Designing a minibinder against an antibiotic biosynthesis monooxygenase

This site, on an antibiotic biosynthesis monooxygenase from Actinomycetota, mixes nonpolar side chains with histidines and charges of both signs across helices, strands and a loop. The problem is to cover the greasy parts without stripping polar groups of water and leaving them unpaired.

Target sequence: MIIIHGWADIEPARRDEVAEAAVALEAKSLTEPGNIHYGLSWSVERPNRLCLIEVWTDAAAHHAHTEEANVRAFSQLAAASCVEPPTFERYEGQPTS

Starting minibinder, 83 residues: DPDTLTIDRPDEANVERVRDWIARVREVEGYEVDVFLPDTSRMAPGGVRWVFFYVYDPETLDTSYHTVRLERLADGRFRLRPQ

Backbone model:
Amino acid sequence: MIIIHGWADIEPARRDEVAEAAVALEAKSLTEPGNIHYGLSWSVERPNRLCLIEVWTDAAAHHAHTEEANVRAFSQLAAASCVEPPTFERYEGQPTS
Amino acid sequence: DPDTLTIDRPDEANVERVRDWIARVREVEGYEVDVFLPDTSRMAPGGVRWVFFYVYDPETLDTSYHTVRLERLADGRFRLRPQ
Repeated sequence: MIIIHGWADIEPARRDEVAEAAVALEAKSLTEPGNIHYGLSWSVERPNRLCLIEVWTDAAAHHAHTEEANVRAFSQLAAASCVEPPTFERYEGQPTS
Repeated sequence: DPDTLTIDRPDEANVERVRDWIARVREVEGYEVDVFLPDTSRMAPGGVRWVFFYVYDPETLDTSYHTVRLERLADGRFRLRPQ
């Protein structure tokens, strides 16, 4: 499995716009071939920190996701909305439980 | 700085120039690079935004997420830095 984990600090003035786009992105991504999980959430302690978790069966499924028009549109919005560079980490693994 | 790029604005007319600069400074020539330029209409001079880009390695099928720094200069132009 491929796991993507990350977070981005969103400019407060753009939070509602990003939240609306994030809801749509999550809903569509969960329907895509090879998606095991896709989650966008706000940090409990940092209300403008958008957290991302993606789980894909393989790298090809993840790559196909990154080519989708809605993902590209969200990346454009995120690029205009972050106050600091976001953090992303990629892992390979399997659940042990 | 020989590794910076200065452009009039980060728009579609400059996307290829930005992509080519990223490929050189991040040493990803031969990879698939997709660039996402931020809206700069609300940037003040000295303001900073991030250019997002994806790197796809067709050998490993890995896609990774990255950024470069974009700064608005006092003269109204924009400067990109590798970090």

Every structure and effect on binding here is a computational judgment, not a measurement. Each variant modifies the best design so far, called the reference. Target residues are labelled as such; all others are the binder's.

The first variant pairs Phe36Ala with Thr67Leu. Both are strand positions: Phe36 rests against target Arg72 and Ser75, and Thr67 against target Pro86. Scoring the pair suggests much poorer binding. No reliable pose emerges; losing the ring's packing is a plausible cause, but the changes cannot be separated.

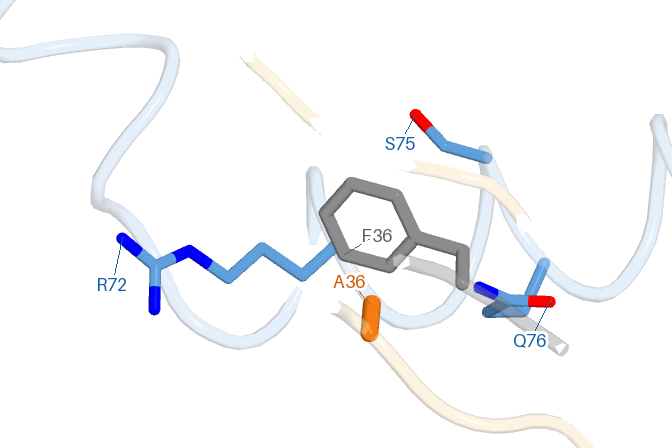
Phe36Ala near target Arg72, Ser75 and Gln76, with the old side chain gray, the new one orange and target residues blue. Throughout, dashed lines are the polar contacts of just the one model drawn; some don't hold up in repeat predictions, and the text doesn't count them.

Asp39Trp changes a loop residue that grazes target Arg14 and Ala80, while Trp50Glu replaces a ring lying on target Glu84 and Pro85. With both installed, the binder is predicted to be far inferior. Its placement is uncertain, though glutamate could both sacrifice packing and repel target Glu84.

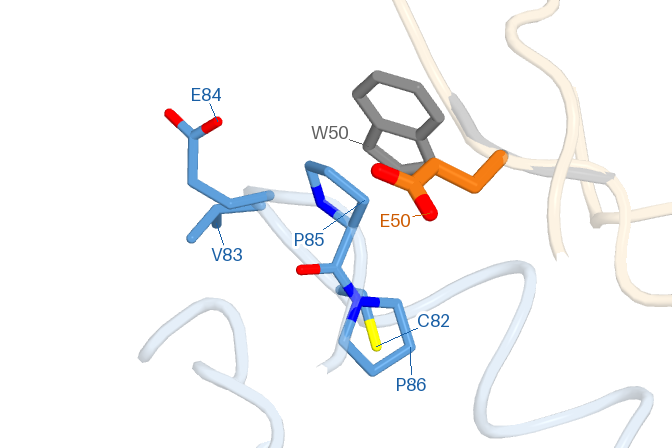
Trp50Glu, overlaid on the reference pose, near target Glu84 and Pro85.

Asp34Arg and Tyr56Arg replace, respectively, a salt bridge partner of target Arg72 and a ring against target His63. There is reason to expect much weaker binding. No convincing complex forms, perhaps because position 34 now repels the arginine it used to attract.

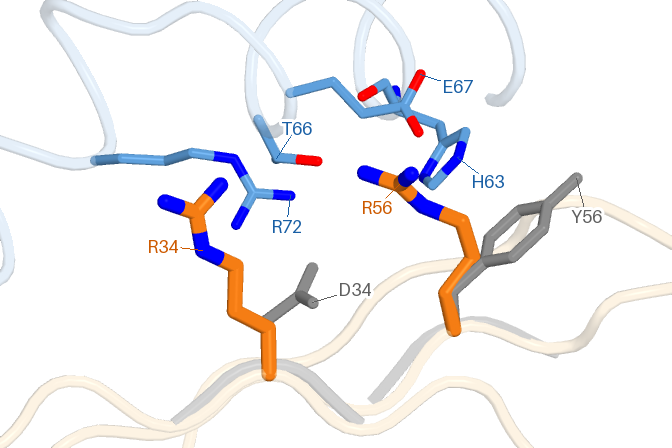
Tyr56Arg and Asp34Arg, overlaid on the reference pose, near target His63 and Arg72.

Arg42His changes a loop charge near target Arg14, and Thr67Tyr enlarges the residue touching target Pro86. The pair is roughly neutral for predicted affinity and is not kept. His42 makes no lasting contact and Tyr67 meets target Pro85. A new salt bridge from Asp39 to target Arg14 may offset one lost between Arg49 and target Glu11.

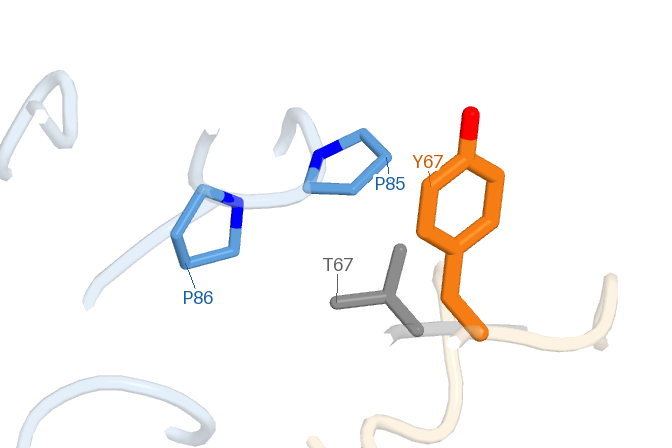
Thr67Tyr beside target Pro85 and Pro86.

Asp39Leu, at the interface edge, accompanies Tyr65Asp. Tyr65, on the fourth strand, sits among target Ile4, His62, Thr66 and Phe88 and hydrogen bonds to target Glu54 and His62. Placed in the reference, these changes shift modelled binding sharply for the worse. The pose is unresolved, but a short carboxylate seems ill suited to a partly nonpolar site that already holds an acid.

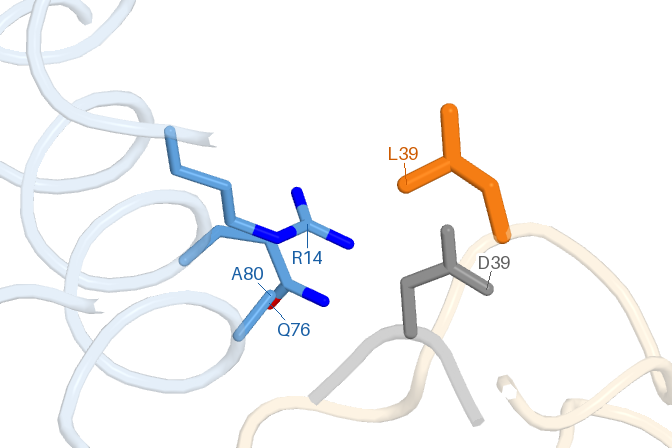
Asp39Leu, overlaid on the reference pose, near target Arg14, Gln76 and Ala80.

Tyr65Ala truncates that same tyrosine, while Asp62Ser replaces an acid paired with target Arg90. The calculation suggests far poorer binding. Without a trustworthy pose, the missing ring, the missing salt bridge or both could be responsible.

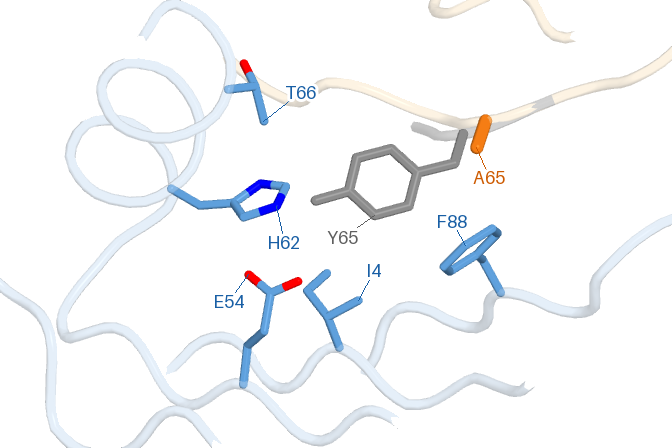
Tyr65Ala among target Ile4, Glu54, His62, Thr66 and Phe88.

Glu32Val removes an acid near target Glu67, and Asp34Glu lengthens the partner of target Arg72. With these installed, the binder is expected to be inferior. Glu34 keeps the salt bridge and Val32 finds no steady partner. Elsewhere Tyr65 loses target Ile4, so a shifted fit may outweigh any relief of repulsion.

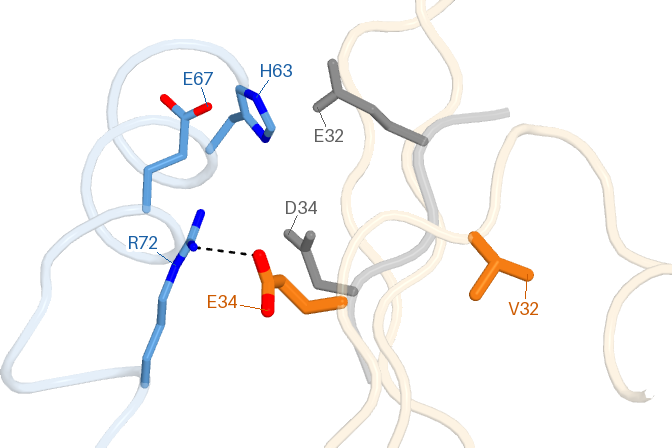
Asp34Glu and Glu32Val near target His63, Glu67 and Arg72.

Pro38Asp alters a loop residue against target Ala79 and Ala80; Phe52Leu alters a strand residue against target Ala78, Ala79 and Pro86. Weaker binding is expected. Asp38 meets target Gln76 and Ala80, and Leu52 turns to target Ser75 and Phe88. Putting a charge against the alanine patch may be costly.

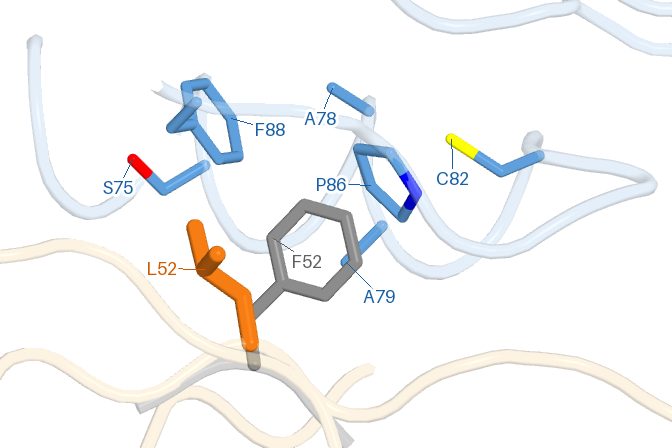
Phe52Leu near target Ser75, Ala79, Pro86 and Phe88.

Asp39Met and Arg42Glu both alter the loop near target Arg14. Together they greatly reduce predicted affinity. No dependable pose results, and simple electrostatics does not explain it, since glutamate should suit a neighbouring arginine.

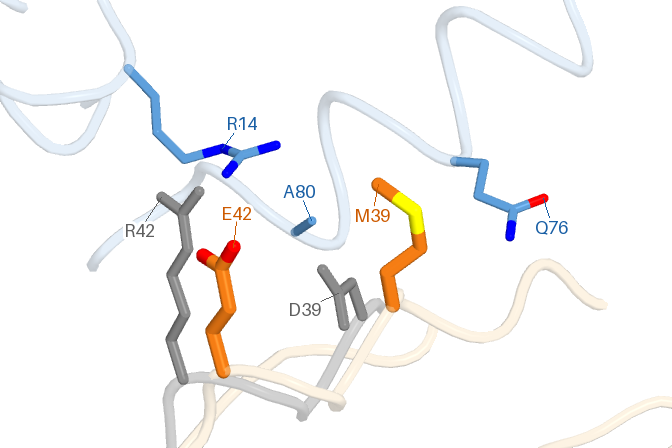
Asp39Met and Arg42Glu near target Arg14, Gln76 and Ala80.

Arg42Asn removes the charge near target Arg14, while Phe52Leu again replaces the ring over the target's alanines. In the reference, they shift computed binding unfavorably. Leu52 keeps the ring's partners and Asn42 has no stable contact. The cost may be indirect, as Tyr65 loses target Ile4 and Glu54, and Arg49 its salt bridge.

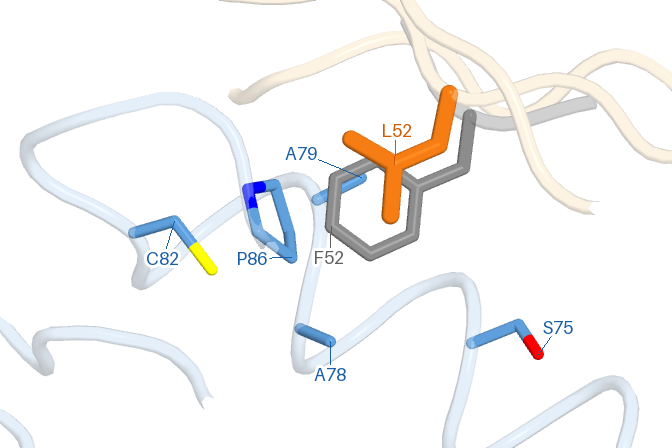
Phe52Leu near target Ala78, Ala79 and Pro86.

Arg42Asp reverses that loop charge, and Thr63Tyr replaces a strand residue that touches target His62 and Thr66 and hydrogen bonds to target His63. Scoring suggests poorer binding. Asp42 does pair with target Arg14, but Tyr63 retains only target His62. Hydrogen bonds from Leu37 to target Gln76 and from Tyr65 to target Glu54 disappear, possibly because the larger ring disturbs the seating.

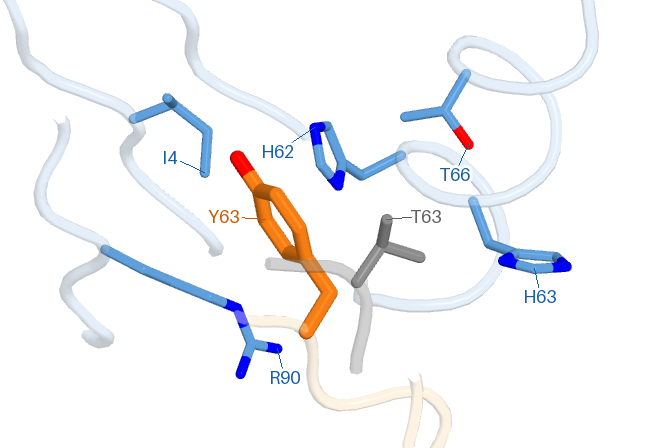
Thr63Tyr near target His62, His63 and Thr66.

Phe36Ile replaces the ring on target Arg72 and Ser75, and Arg49Asn removes the salt bridge partner of target Glu11. With both installed, the binder is predicted to be superior, and it becomes the reference. Ile36 lies against target Arg72 and Gln76, Asn49 meets target Ala80, and Arg42 pairs with target Glu17. The smaller side chains may let the binder settle better against the helix, though neither earns credit alone.

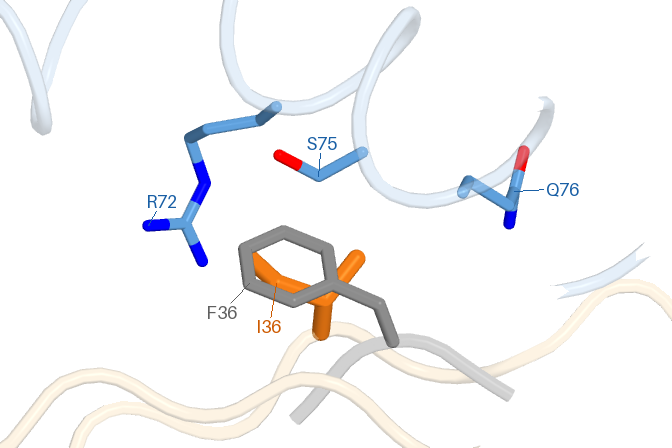
Phe36Ile beside target Arg72, Ser75 and Gln76.

Tyr56Pro replaces the ring on target His63, and Leu61Ala trims a residue covering target Ala59 and Ala60. There is reason to expect far weaker binding. Both new residues only skim the target. Lost packing probably contributes, and proline, lacking a backbone NH, may also disrupt its strand.

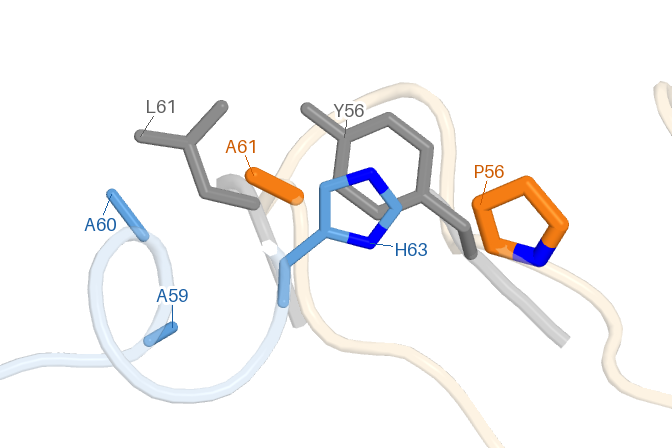
Leu61Ala and Tyr56Pro near target Ala59, Ala60 and His63.

Next, Phe52Leu joins Tyr56Ala. Phe52 now touches target Ser75, Ala79, Pro86 and Phe88, and Tyr56 still touches target His63. The pair enhances predicted affinity and is carried into the reference. Leu52 contacts target Ser75 and Phe88. Ala56 hardly reaches target His63, but Glu32 and Leu61 now engage it, and the Val35 backbone bonds to target Arg72. Removing the tyrosine may make room for this. Since Phe52Leu also appears in poorer variants, its value seems to depend on context.

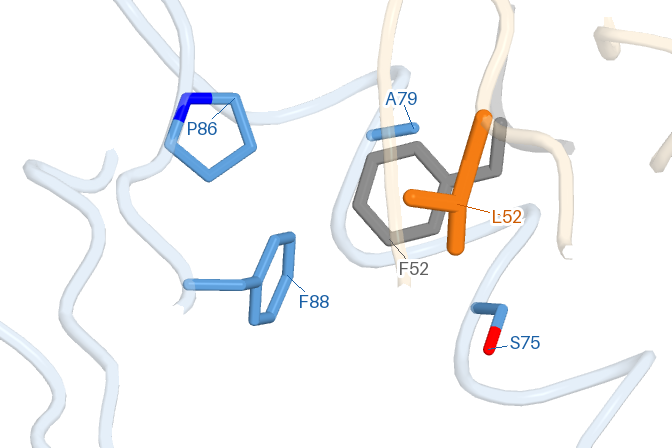
Phe52Leu among target Ser75, Ala79, Pro86 and Phe88.

Ile36Phe restores the ring beside target Arg72, Ser75 and Gln76, while Tyr54Ser shortens a residue that touches target Thr66 and hydrogen bonds to target Ser75. In the reference, they move modelled binding unfavorably. Phe36 keeps the same partners whereas Ser54 holds none, which points tentatively to the missing tyrosine.

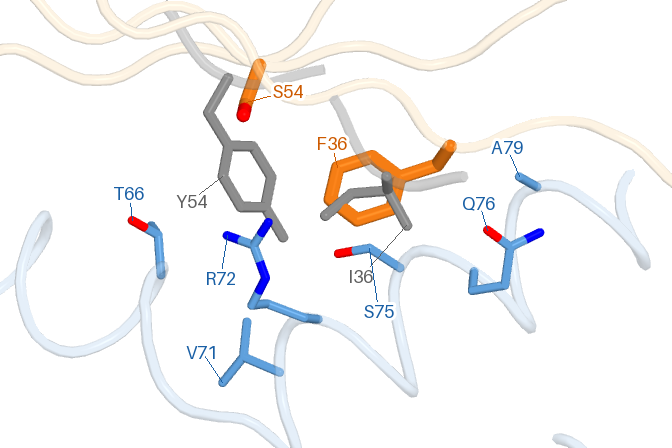
Ile36Phe and Tyr54Ser near target Thr66, Arg72, Ser75 and Gln76.

Ile36Val trims that same helix contact, and Tyr65Trp replaces the tyrosine bonded to target Glu54 and His62. The prediction is poorer binding. Val36 loses target Arg72, and Trp65 keeps only target Thr66 and Phe88, without the hydrogen bonds. A bigger ring apparently cannot stand in for the phenol, though valine may share the blame.

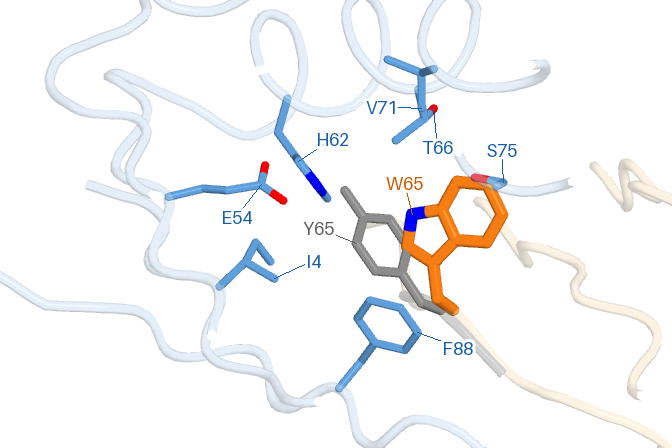
Tyr65Trp among target Glu54, His62, Thr66 and Phe88.

Leu37Ile changes a loop residue whose backbone bonds to target Gln76, and Leu61Phe enlarges the contact with target Ala60 and His63. With both installed, the binder is expected to be much inferior. The backbone bond survives and Phe61 adds target Ala59, so local contacts do not explain the drop. The loop may shift, since Asp39 loses target Gln76 and Arg42 loses target Glu17.

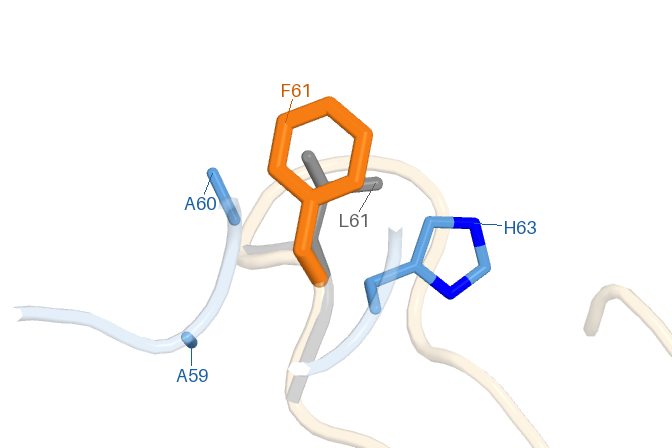
Leu61Phe near target Ala59, Ala60 and His63.

The best design carries Phe36Ile, Arg49Asn, Phe52Leu and Tyr56Ala. It is predicted to bind far better than the start, with a confidently modelled interface.

Final sequence: DPDTLTIDRPDEANVERVRDWIARVREVEGYEVDVILPDTSRMAPGGVNWVLFYVADPETLDTSYHTVRLERLADGRFRLRPQ

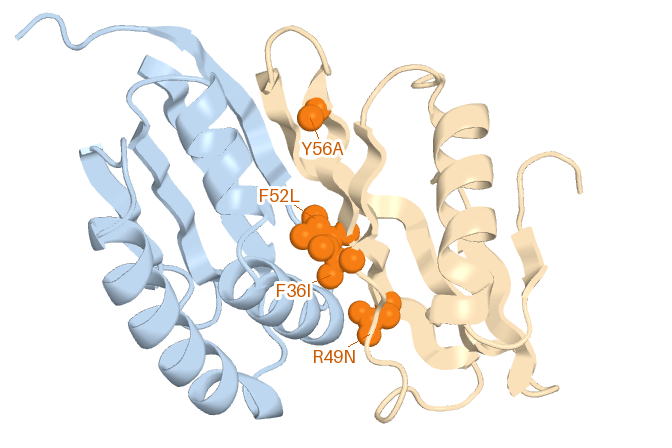
The final complex, with the target pale blue, the binder pale orange and side chains that differ from the start as orange spheres.

The predictions favor a binder whose strands present Tyr65 to target Glu54, His62 and Phe88, and Tyr54 to target Thr66 and Ser75, each combining packing with hydrogen bonding. Around these they favor Asp34 and Asp62 opposite target Arg72 and Arg90, medium aliphatic side chains at 36, 52 and 61, asparagine at 49, threonine at 63, and alanine at 56 alongside Leu52. They argue against replacing Tyr65 or Trp50, putting a positive charge at 34 or proline at 56, and reworking the loop from 37 to 42, where no variant improves predicted binding. Because every change comes paired with another, these preferences remain inferences about individual positions.